An antibody Fv against a Bacteroidota VOC family protein

The starting design is an antibody Fv whose loops sit across strands and a helix of the target, a VOC family protein from Bacteroidota. The structures and the changes in binding described here are all predicted, not measured.

Target: MSTRLLPTLSVRRGKEAVDFYKKAFNAFEIMMVADPEGNIVAELAIDEVHFIVADEAPDYGNYSPESLSGTTIRMGLEVDDPDGVAAQAVASGAQEVYPVADQSYGYRLGCIEDPFGHRWEIFKKLQ

Starting design: VH: EVQLVQSGAEVKKPGASVKVSCKASGYDIDDYLMYWVRQAPGQGLEWIGEIYPMWDYTNFNEKFKSRATLTVDTSTSTAYLELSSLRSEDTAVYYCARRSPRDYWGQGTLVTVSS VL: DIQMTQSPSSLSASVGDRVTITCKASQNIDFYLAWFQQKPGKAPKGLIYSAKNLFSGVPSRFSGSGSGTDFTLTISSLQPEDFATYYCQQTYDNTRTFGQGTKVEIK

Structure prediction before any mutation:
Amino acid sequence: MSTRLLPTLSVRRGKEAVDFYKKAFNAFEIMMVADPEGNIVAELAIDEVHFIVADEAPDYGNYSPESLSGTTIRMGLEVDDPDGVAAQAVASGAQEVYPVADQSYGYRLGCIEDPFGHRWEIFKKLQ
Amino acid sequence: EVQLVQSGAEVKKPGASVKVSCKASGYDIDDYLMYWVRQAPGQGLEWIGEIYPMWDYTNFNEKFKSRATLTVDTSTSTAYLELSSLRSEDTAVYYCARRSPRDYWGQGTLVTVSS
Amino acid sequence: DIQMTQSPSSLSASVGDRVTITCKASQNIDFYLAWFQQKPGKAPKGLIYSAKNLFSGVPSRFSGSGSGTDFTLTISSLQPEDFATYYCQQTYDNTRTFGQGTKVEIK
């Protein structure tokens, strides 16, 4: 038995968010469902890494970054080509927070903010 | 390595039911959506439905919804498609497949429905 | 149901040729389209998801393009192992409709 971490990213405009992650990160849709009001829950995979995207549910205390004007976590995405991945995300509608560059702590790393307010640190280890 | 191994060929009479198994190895069957596709002789592919145990989720092609049942037995790592009220047009090869970035399919199970 | 119409129904080509296969949806499906390959007597194999993304392990000679209603699968340099029937599938709604297939024969 092994423990897995499966984060849920709360957003406004859930369907648009799923489309963004598919375009930006080539995410594979494992599953997507909607309730009668059109709120979605989707499981996506970037390669073998899974995460969930869901429309926010403020009545249950689940708020999006847009609702909070900020976020509490940053999603670290370790990839072979952080320059290319960040560029594709920006071309898909993300905003560059800071560019991919070699950092003193041993990573080539940059940060993008997606159109839904979640931040992604896109990086690789420097040997 | 990931493998999906299906049960052997079946011959059934009209009105009967068939239960095709798909045994998964090399991964946790609960962690991925499993879907079923069939192919009549000389014909194209037809999607039947899908099941994802972690989400307690099933979804069916409306054509099969009243006759098809999808289940997963996690203790044996085996998915099942049961199709009832069989007709001659249900003669086909039935495939299970895992929906994932790396694609995995069972070898297929021929179900023949004849009087 | 969303209908998926493939063209051509069959084609013959030589090893090394560029091959294109088209798929037309009866309504806008954005980029929710997959391509599958099936060799005689074998299970289908996923090639492309979300119109342009390769499944893991698929050779780079396969590529997908298009959005909305018109989609194309391209094989940049046909190999002997590529003779097969190719199917598109819409993944836009829960009917998950396949196209009728395009048979590619090696000359």

Numbering is sequential along each chain, and any residue not called heavy or light is the target's. The heavy chain covers a largely hydrophobic patch around Phe28, Ile30 and Met31, with a salt bridge from heavy Asp31 to Arg4. The light chain faces the charged helix bearing Lys15, Asp19, Lys22 and Lys23, and reaches across Asn26 to Phe28.

The first mutant has aspartate in place of heavy Pro53, which makes no steady contact with the target. As far as predicted binding goes, the change is neutral, and the starting design remains the running best. The aspartate finds no partner either, which probably explains the indifference.

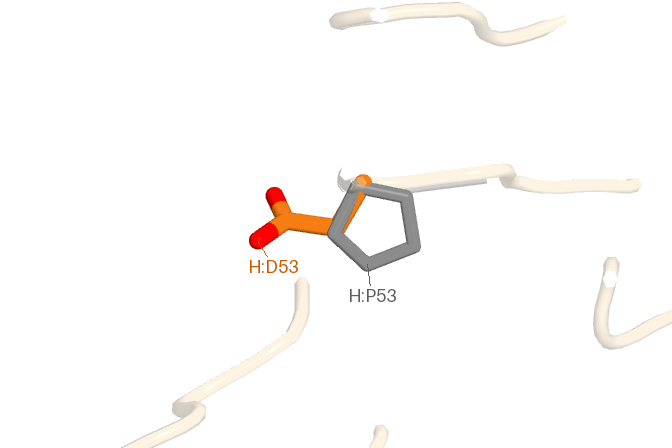
Aspartate in place of heavy Pro53, with the old side chain gray and the new one orange; target residues, blue in these close-ups, are too distant to appear here. These views use one predicted model apiece and draw its polar contacts as dashes; the text counts only contacts that most of the models share.

Next comes phenylalanine in place of heavy Tyr52, which packs against Ile30, Met31 and Glu43 and hydrogen-bonds to Glu43. This mutant is dropped, as it is predicted to bind far worse. Phenylalanine retains only the Met31 contact. The hydroxyl probably both satisfies the carboxylate and holds the ring in position.

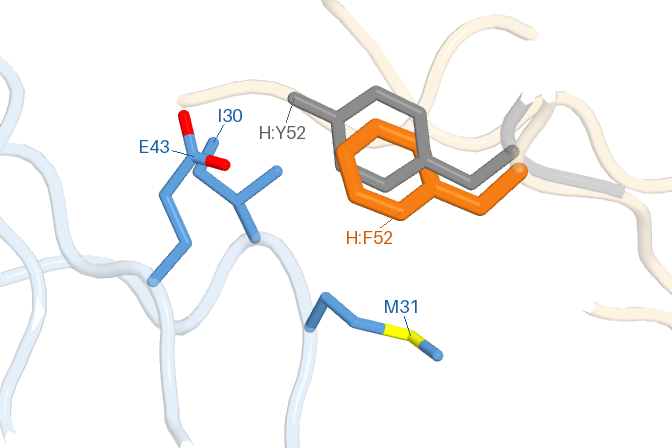
Phenylalanine in place of heavy Tyr52, with Ile30, Met31 and Glu43.

Light Phe31 lies along Asp19, Lys22 and Lys23. With histidine in its place, the modelled target is engaged less well than by the running best. Histidine hydrogen-bonds to Lys22 but loses the packing, and although polar contacts appear elsewhere, the heavy chain gives up some contact with Met31 and Val33. A hydrophobic ring may suit the long aliphatic stems of the lysines better.

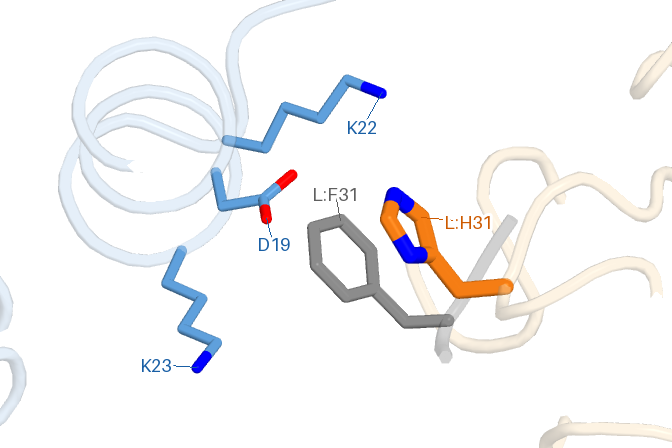
Histidine in place of light Phe31, with Asp19, Lys22 and Lys23.

Its neighbor, light Tyr32, hydrogen-bonds to Lys15 and Asp19 and packs against Asp19 and Lys22. With arginine installed in its place, the design is expected to be an inferior binder. Arginine forms salt bridges to Asp19 and Glu29, and heavy Arg98 gains one to Glu48. But the new positive charge sits near Lys22 and the Lys15 bond is gone, which may outweigh those gains.

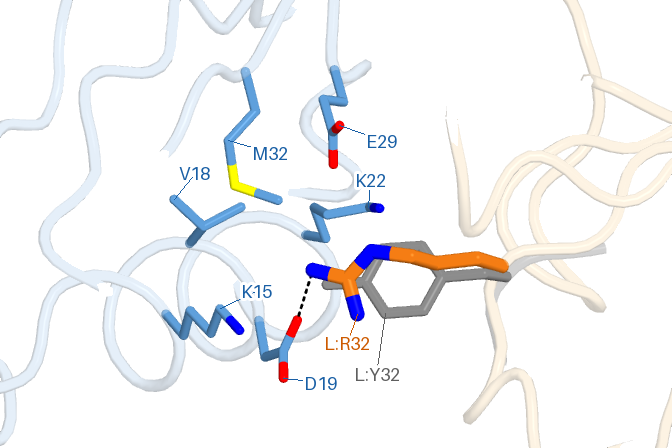
Arginine in place of light Tyr32, with target residues including Lys15, Asp19, Lys22 and Glu29.

Light Tyr49, a framework residue, hydrogen-bonds to the backbone of Asn26 and rests on Phe28. In this model, methionine in its place appears to leave the Fv far worse at binding. No reliable pose emerges, so there are no new contacts to read, but methionine can supply neither the hydroxyl nor the aromatic face.

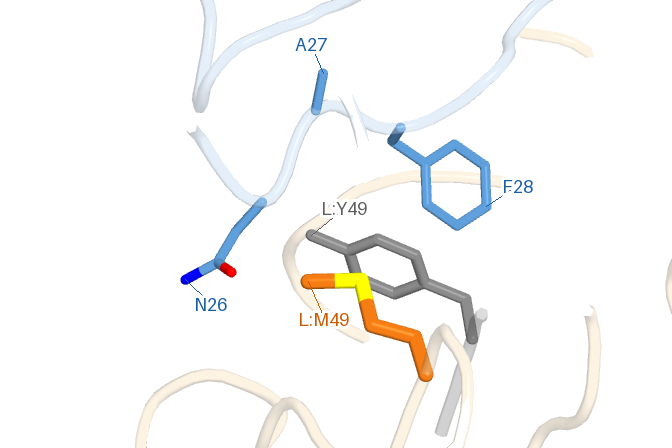
Methionine in place of light Tyr49, with Asn26, Ala27 and Phe28.

The next mutant combines histidine in place of heavy Leu33, which touches Met31, with phenylalanine in place of light Tyr32, the partner of Lys15 and Asp19. For predicted binding, the pair is strongly detrimental. The complex cannot be placed with confidence. A polar ring beside Met31 or a missing hydroxyl at the helix could be responsible, and the two cannot be separated.

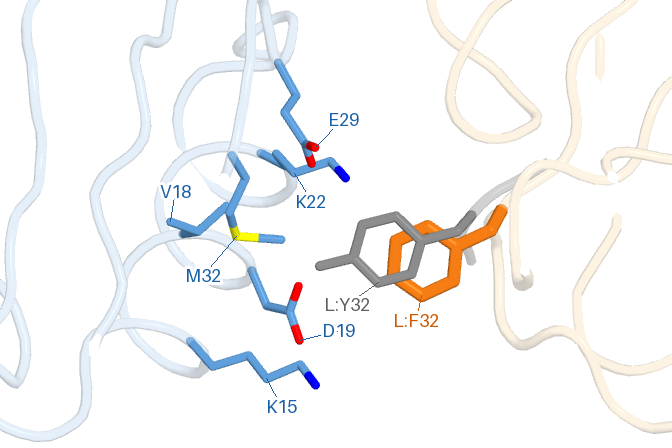
Phenylalanine in place of light Tyr32, with target residues including Lys15, Asp19 and Lys22.

Another pair puts asparagine in place of heavy Pro101, which packs against Phe28 and Ala45, and valine in place of light Ser50, which only grazes Lys22 and Ala27. This mutant is set aside, with much weaker binding predicted. Its docking is uncertain. Losing proline could loosen the loop, or valine could crowd the interface, but neither is tested alone.

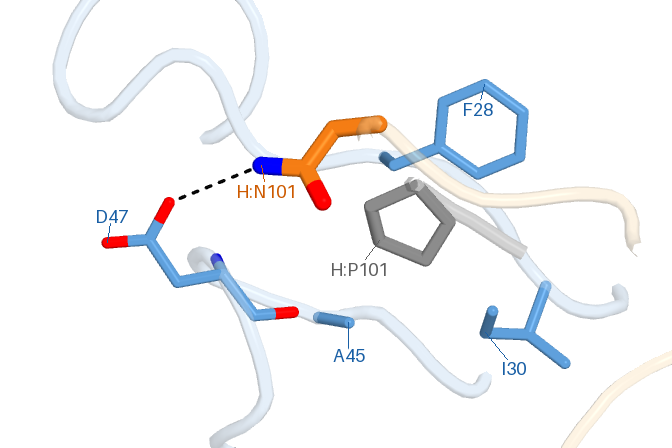
Asparagine in place of heavy Pro101, with Phe28, Ile30, Ala45 and Asp47.

Then comes valine in place of light Tyr32, the residue bonded to Lys15 and Asp19. The modelled target is engaged far less well than by the running best, and no dependable pose is found. A branched, nonpolar side chain plausibly has little to offer this charged surface.

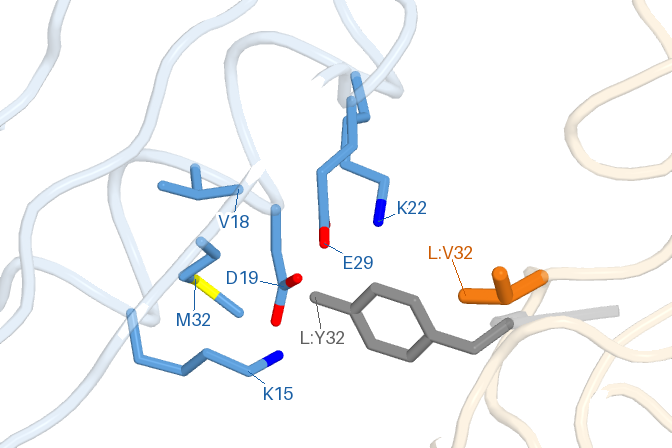
Valine in place of light Tyr32, with target residues including Lys15, Asp19 and Lys22.

Light Asn53 packs against Asn26. With threonine in its place, the design is expected to be a superior binder, and it becomes the running best. Threonine touches the same residue, while heavy Leu33 loses its packing on Met31 and heavy Arg99 its packing on Ile30. These contacts do not explain the gain.

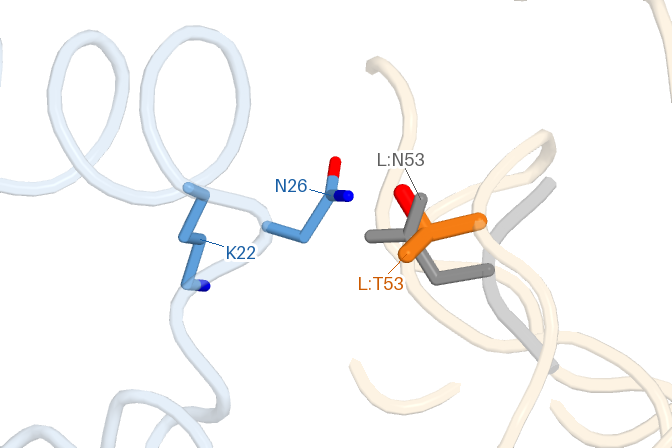
Threonine in place of light Asn53, with Lys22 and Asn26.

On that background, heavy Arg99 packs only against Phe28. In this model, lysine in its place appears to improve binding, and it is carried forward with the threonine. Lysine reaches both Phe28 and Ile30, and heavy Leu33 regains Met31, though heavy Tyr32 slips off Ile30 and heavy Pro101 off Asp47. The slimmer side chain may settle more easily on this hydrophobic patch.

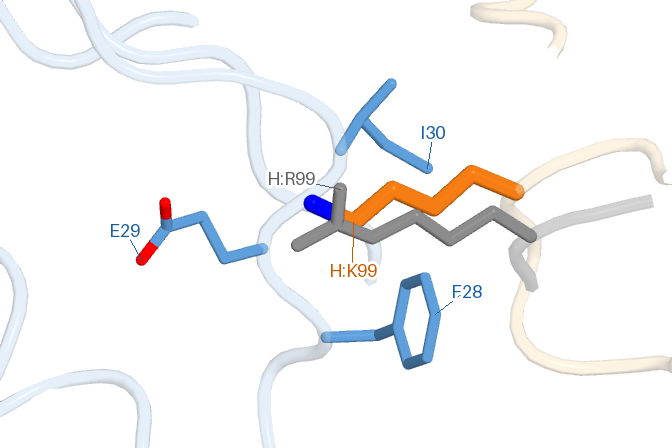
Lysine in place of heavy Arg99, with Phe28, Glu29 and Ile30.

The following mutant has glutamine in place of light Phe31, which still lies along Asp19, Lys22 and Lys23. As far as computed binding goes, the change is highly detrimental. Glutamine makes no lasting contact, and the heavy chain shifts, gaining some contacts and losing others. As with histidine, a more polar side chain seems a poor substitute for the ring's packing.

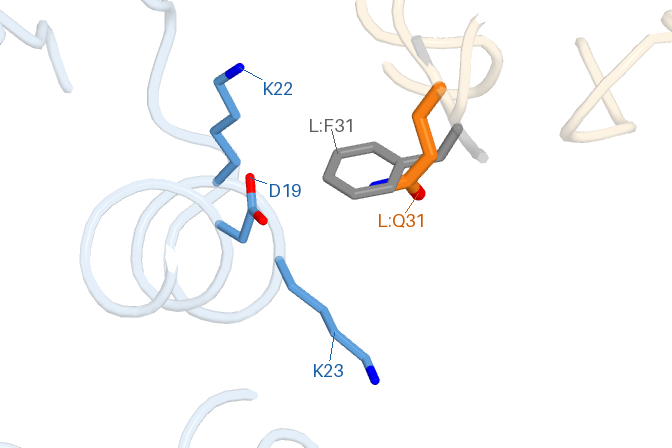
Glutamine in place of light Phe31, with Asp19, Lys22 and Lys23.

Next are alanine in place of heavy Leu33, now touching Ile30 and Met31, and phenylalanine in place of heavy Met54, which just brushes Leu6 and Glu43. This mutant is predicted to bind better and takes over as the running best. Phenylalanine packs against Leu6, alanine only skims Ile30, and heavy Tyr32 recovers Ile30 and hydrogen-bonds to Glu48. The ring may add hydrophobic contact while alanine makes room, but the credit belongs to the pair.

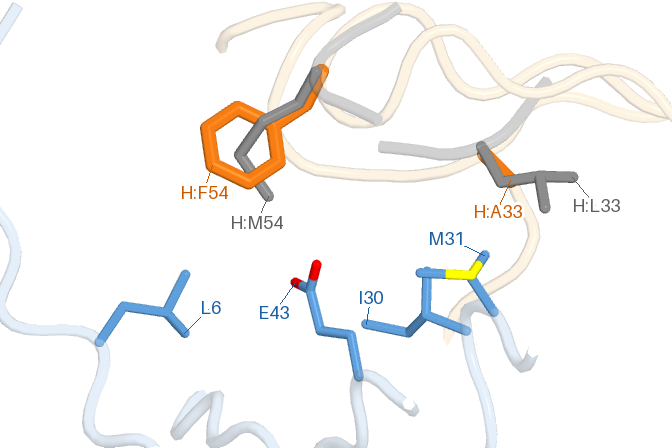
Phenylalanine in place of heavy Met54 and alanine in place of heavy Leu33, with Leu6, Ile30, Met31 and Glu43.

With leucine in place of light Tyr49, which still contacts the Asn26 backbone and Phe28, the modelled target is engaged much more poorly than by the running best. No trustworthy pose results. Together with methionine, this suggests that hydrophobic bulk is not enough here, though whether the ring or the hydroxyl matters more remains open.

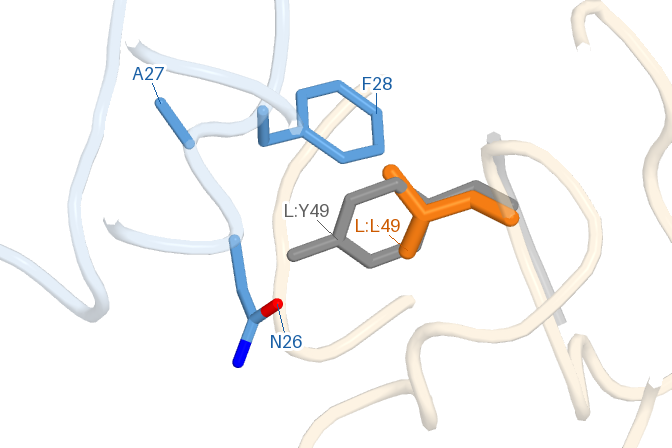
Leucine in place of light Tyr49, with Asn26, Ala27 and Phe28.

Another mutant has asparagine in place of light Tyr32, bonded to Lys15 and Asp19, and serine in place of light Thr53, which rests on Asn26. The design is expected to be a roughly equivalent binder, so the running best stands. Asparagine merely grazes Lys22, while serine packs against and hydrogen-bonds to Asn26, and light Tyr49 gains packing there too. Either those gains offset the lost tyrosine bonds, or this spot tolerates a neutral polar residue better than arginine or valine.

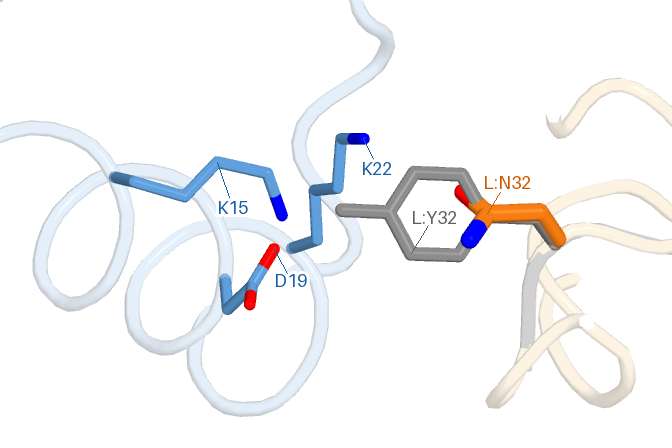
Asparagine in place of light Tyr32, with Lys15, Asp19 and Lys22.

Light Thr91 has no steady contact with the target. In this model, aspartate in its place appears to leave binding about the same, and it is not adopted. It too makes no stable contact, so its charge probably has little to act on.

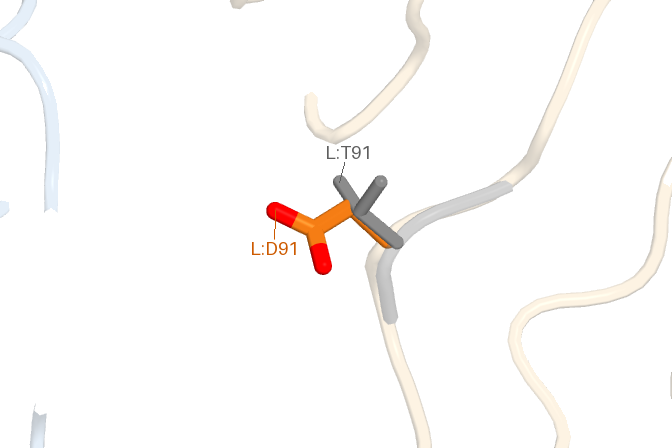
Aspartate in place of light Thr91, with no target residue near enough to draw.

The best design overall carries heavy Ala33, Phe54 and Lys99 and light Thr53. It has a confidently modelled interface and is predicted to bind far better than the start.

Final design: VH: EVQLVQSGAEVKKPGASVKVSCKASGYDIDDYAMYWVRQAPGQGLEWIGEIYPFWDYTNFNEKFKSRATLTVDTSTSTAYLELSSLRSEDTAVYYCARKSPRDYWGQGTLVTVSS VL: DIQMTQSPSSLSASVGDRVTITCKASQNIDFYLAWFQQKPGKAPKGLIYSAKTLFSGVPSRFSGSGSGTDFTLTISSLQPEDFATYYCQQTYDNTRTFGQGTKVEIK

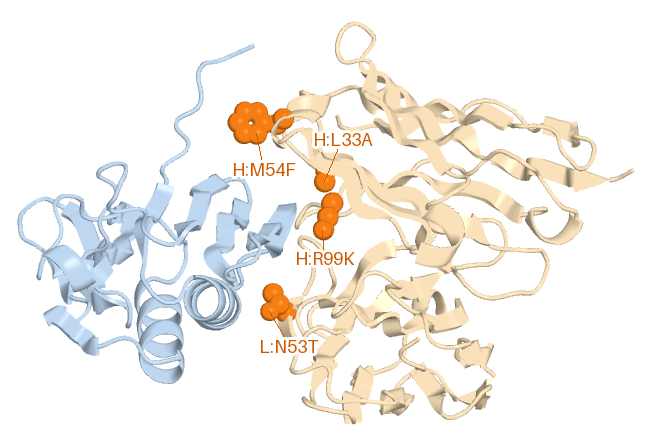
The final complex, with the target pale blue, the binder pale orange and the changed side chains as orange spheres.

What the predictions favor against this target is hydrophobic packing secured by well-placed hydrogen bonds. Heavy Tyr52, Trp55 and Tyr57 cover Met31, with the first two bonded to Glu43, while heavy Lys99 and Pro101 and light Tyr49 and Phe55 surround Phe28. Of these, heavy Tyr52 appears to need its hydroxyl, light position 49 prefers tyrosine to aliphatic residues, and heavy position 99 prefers lysine to arginine. A small residue at heavy 33 is favored together with an aromatic one at heavy 54, beside Leu6.

Along the helix, the predictions favor phenylalanine at light 31 and tyrosine at light 32, where asparagine passes in the company of light Ser53. Next to Asn26, light 53 suits a small hydroxyl-bearing side chain. They argue against polar replacements at light 31 and against arginine or valine at light 32, and show no gain from adding negative charge at positions that do not reach the target.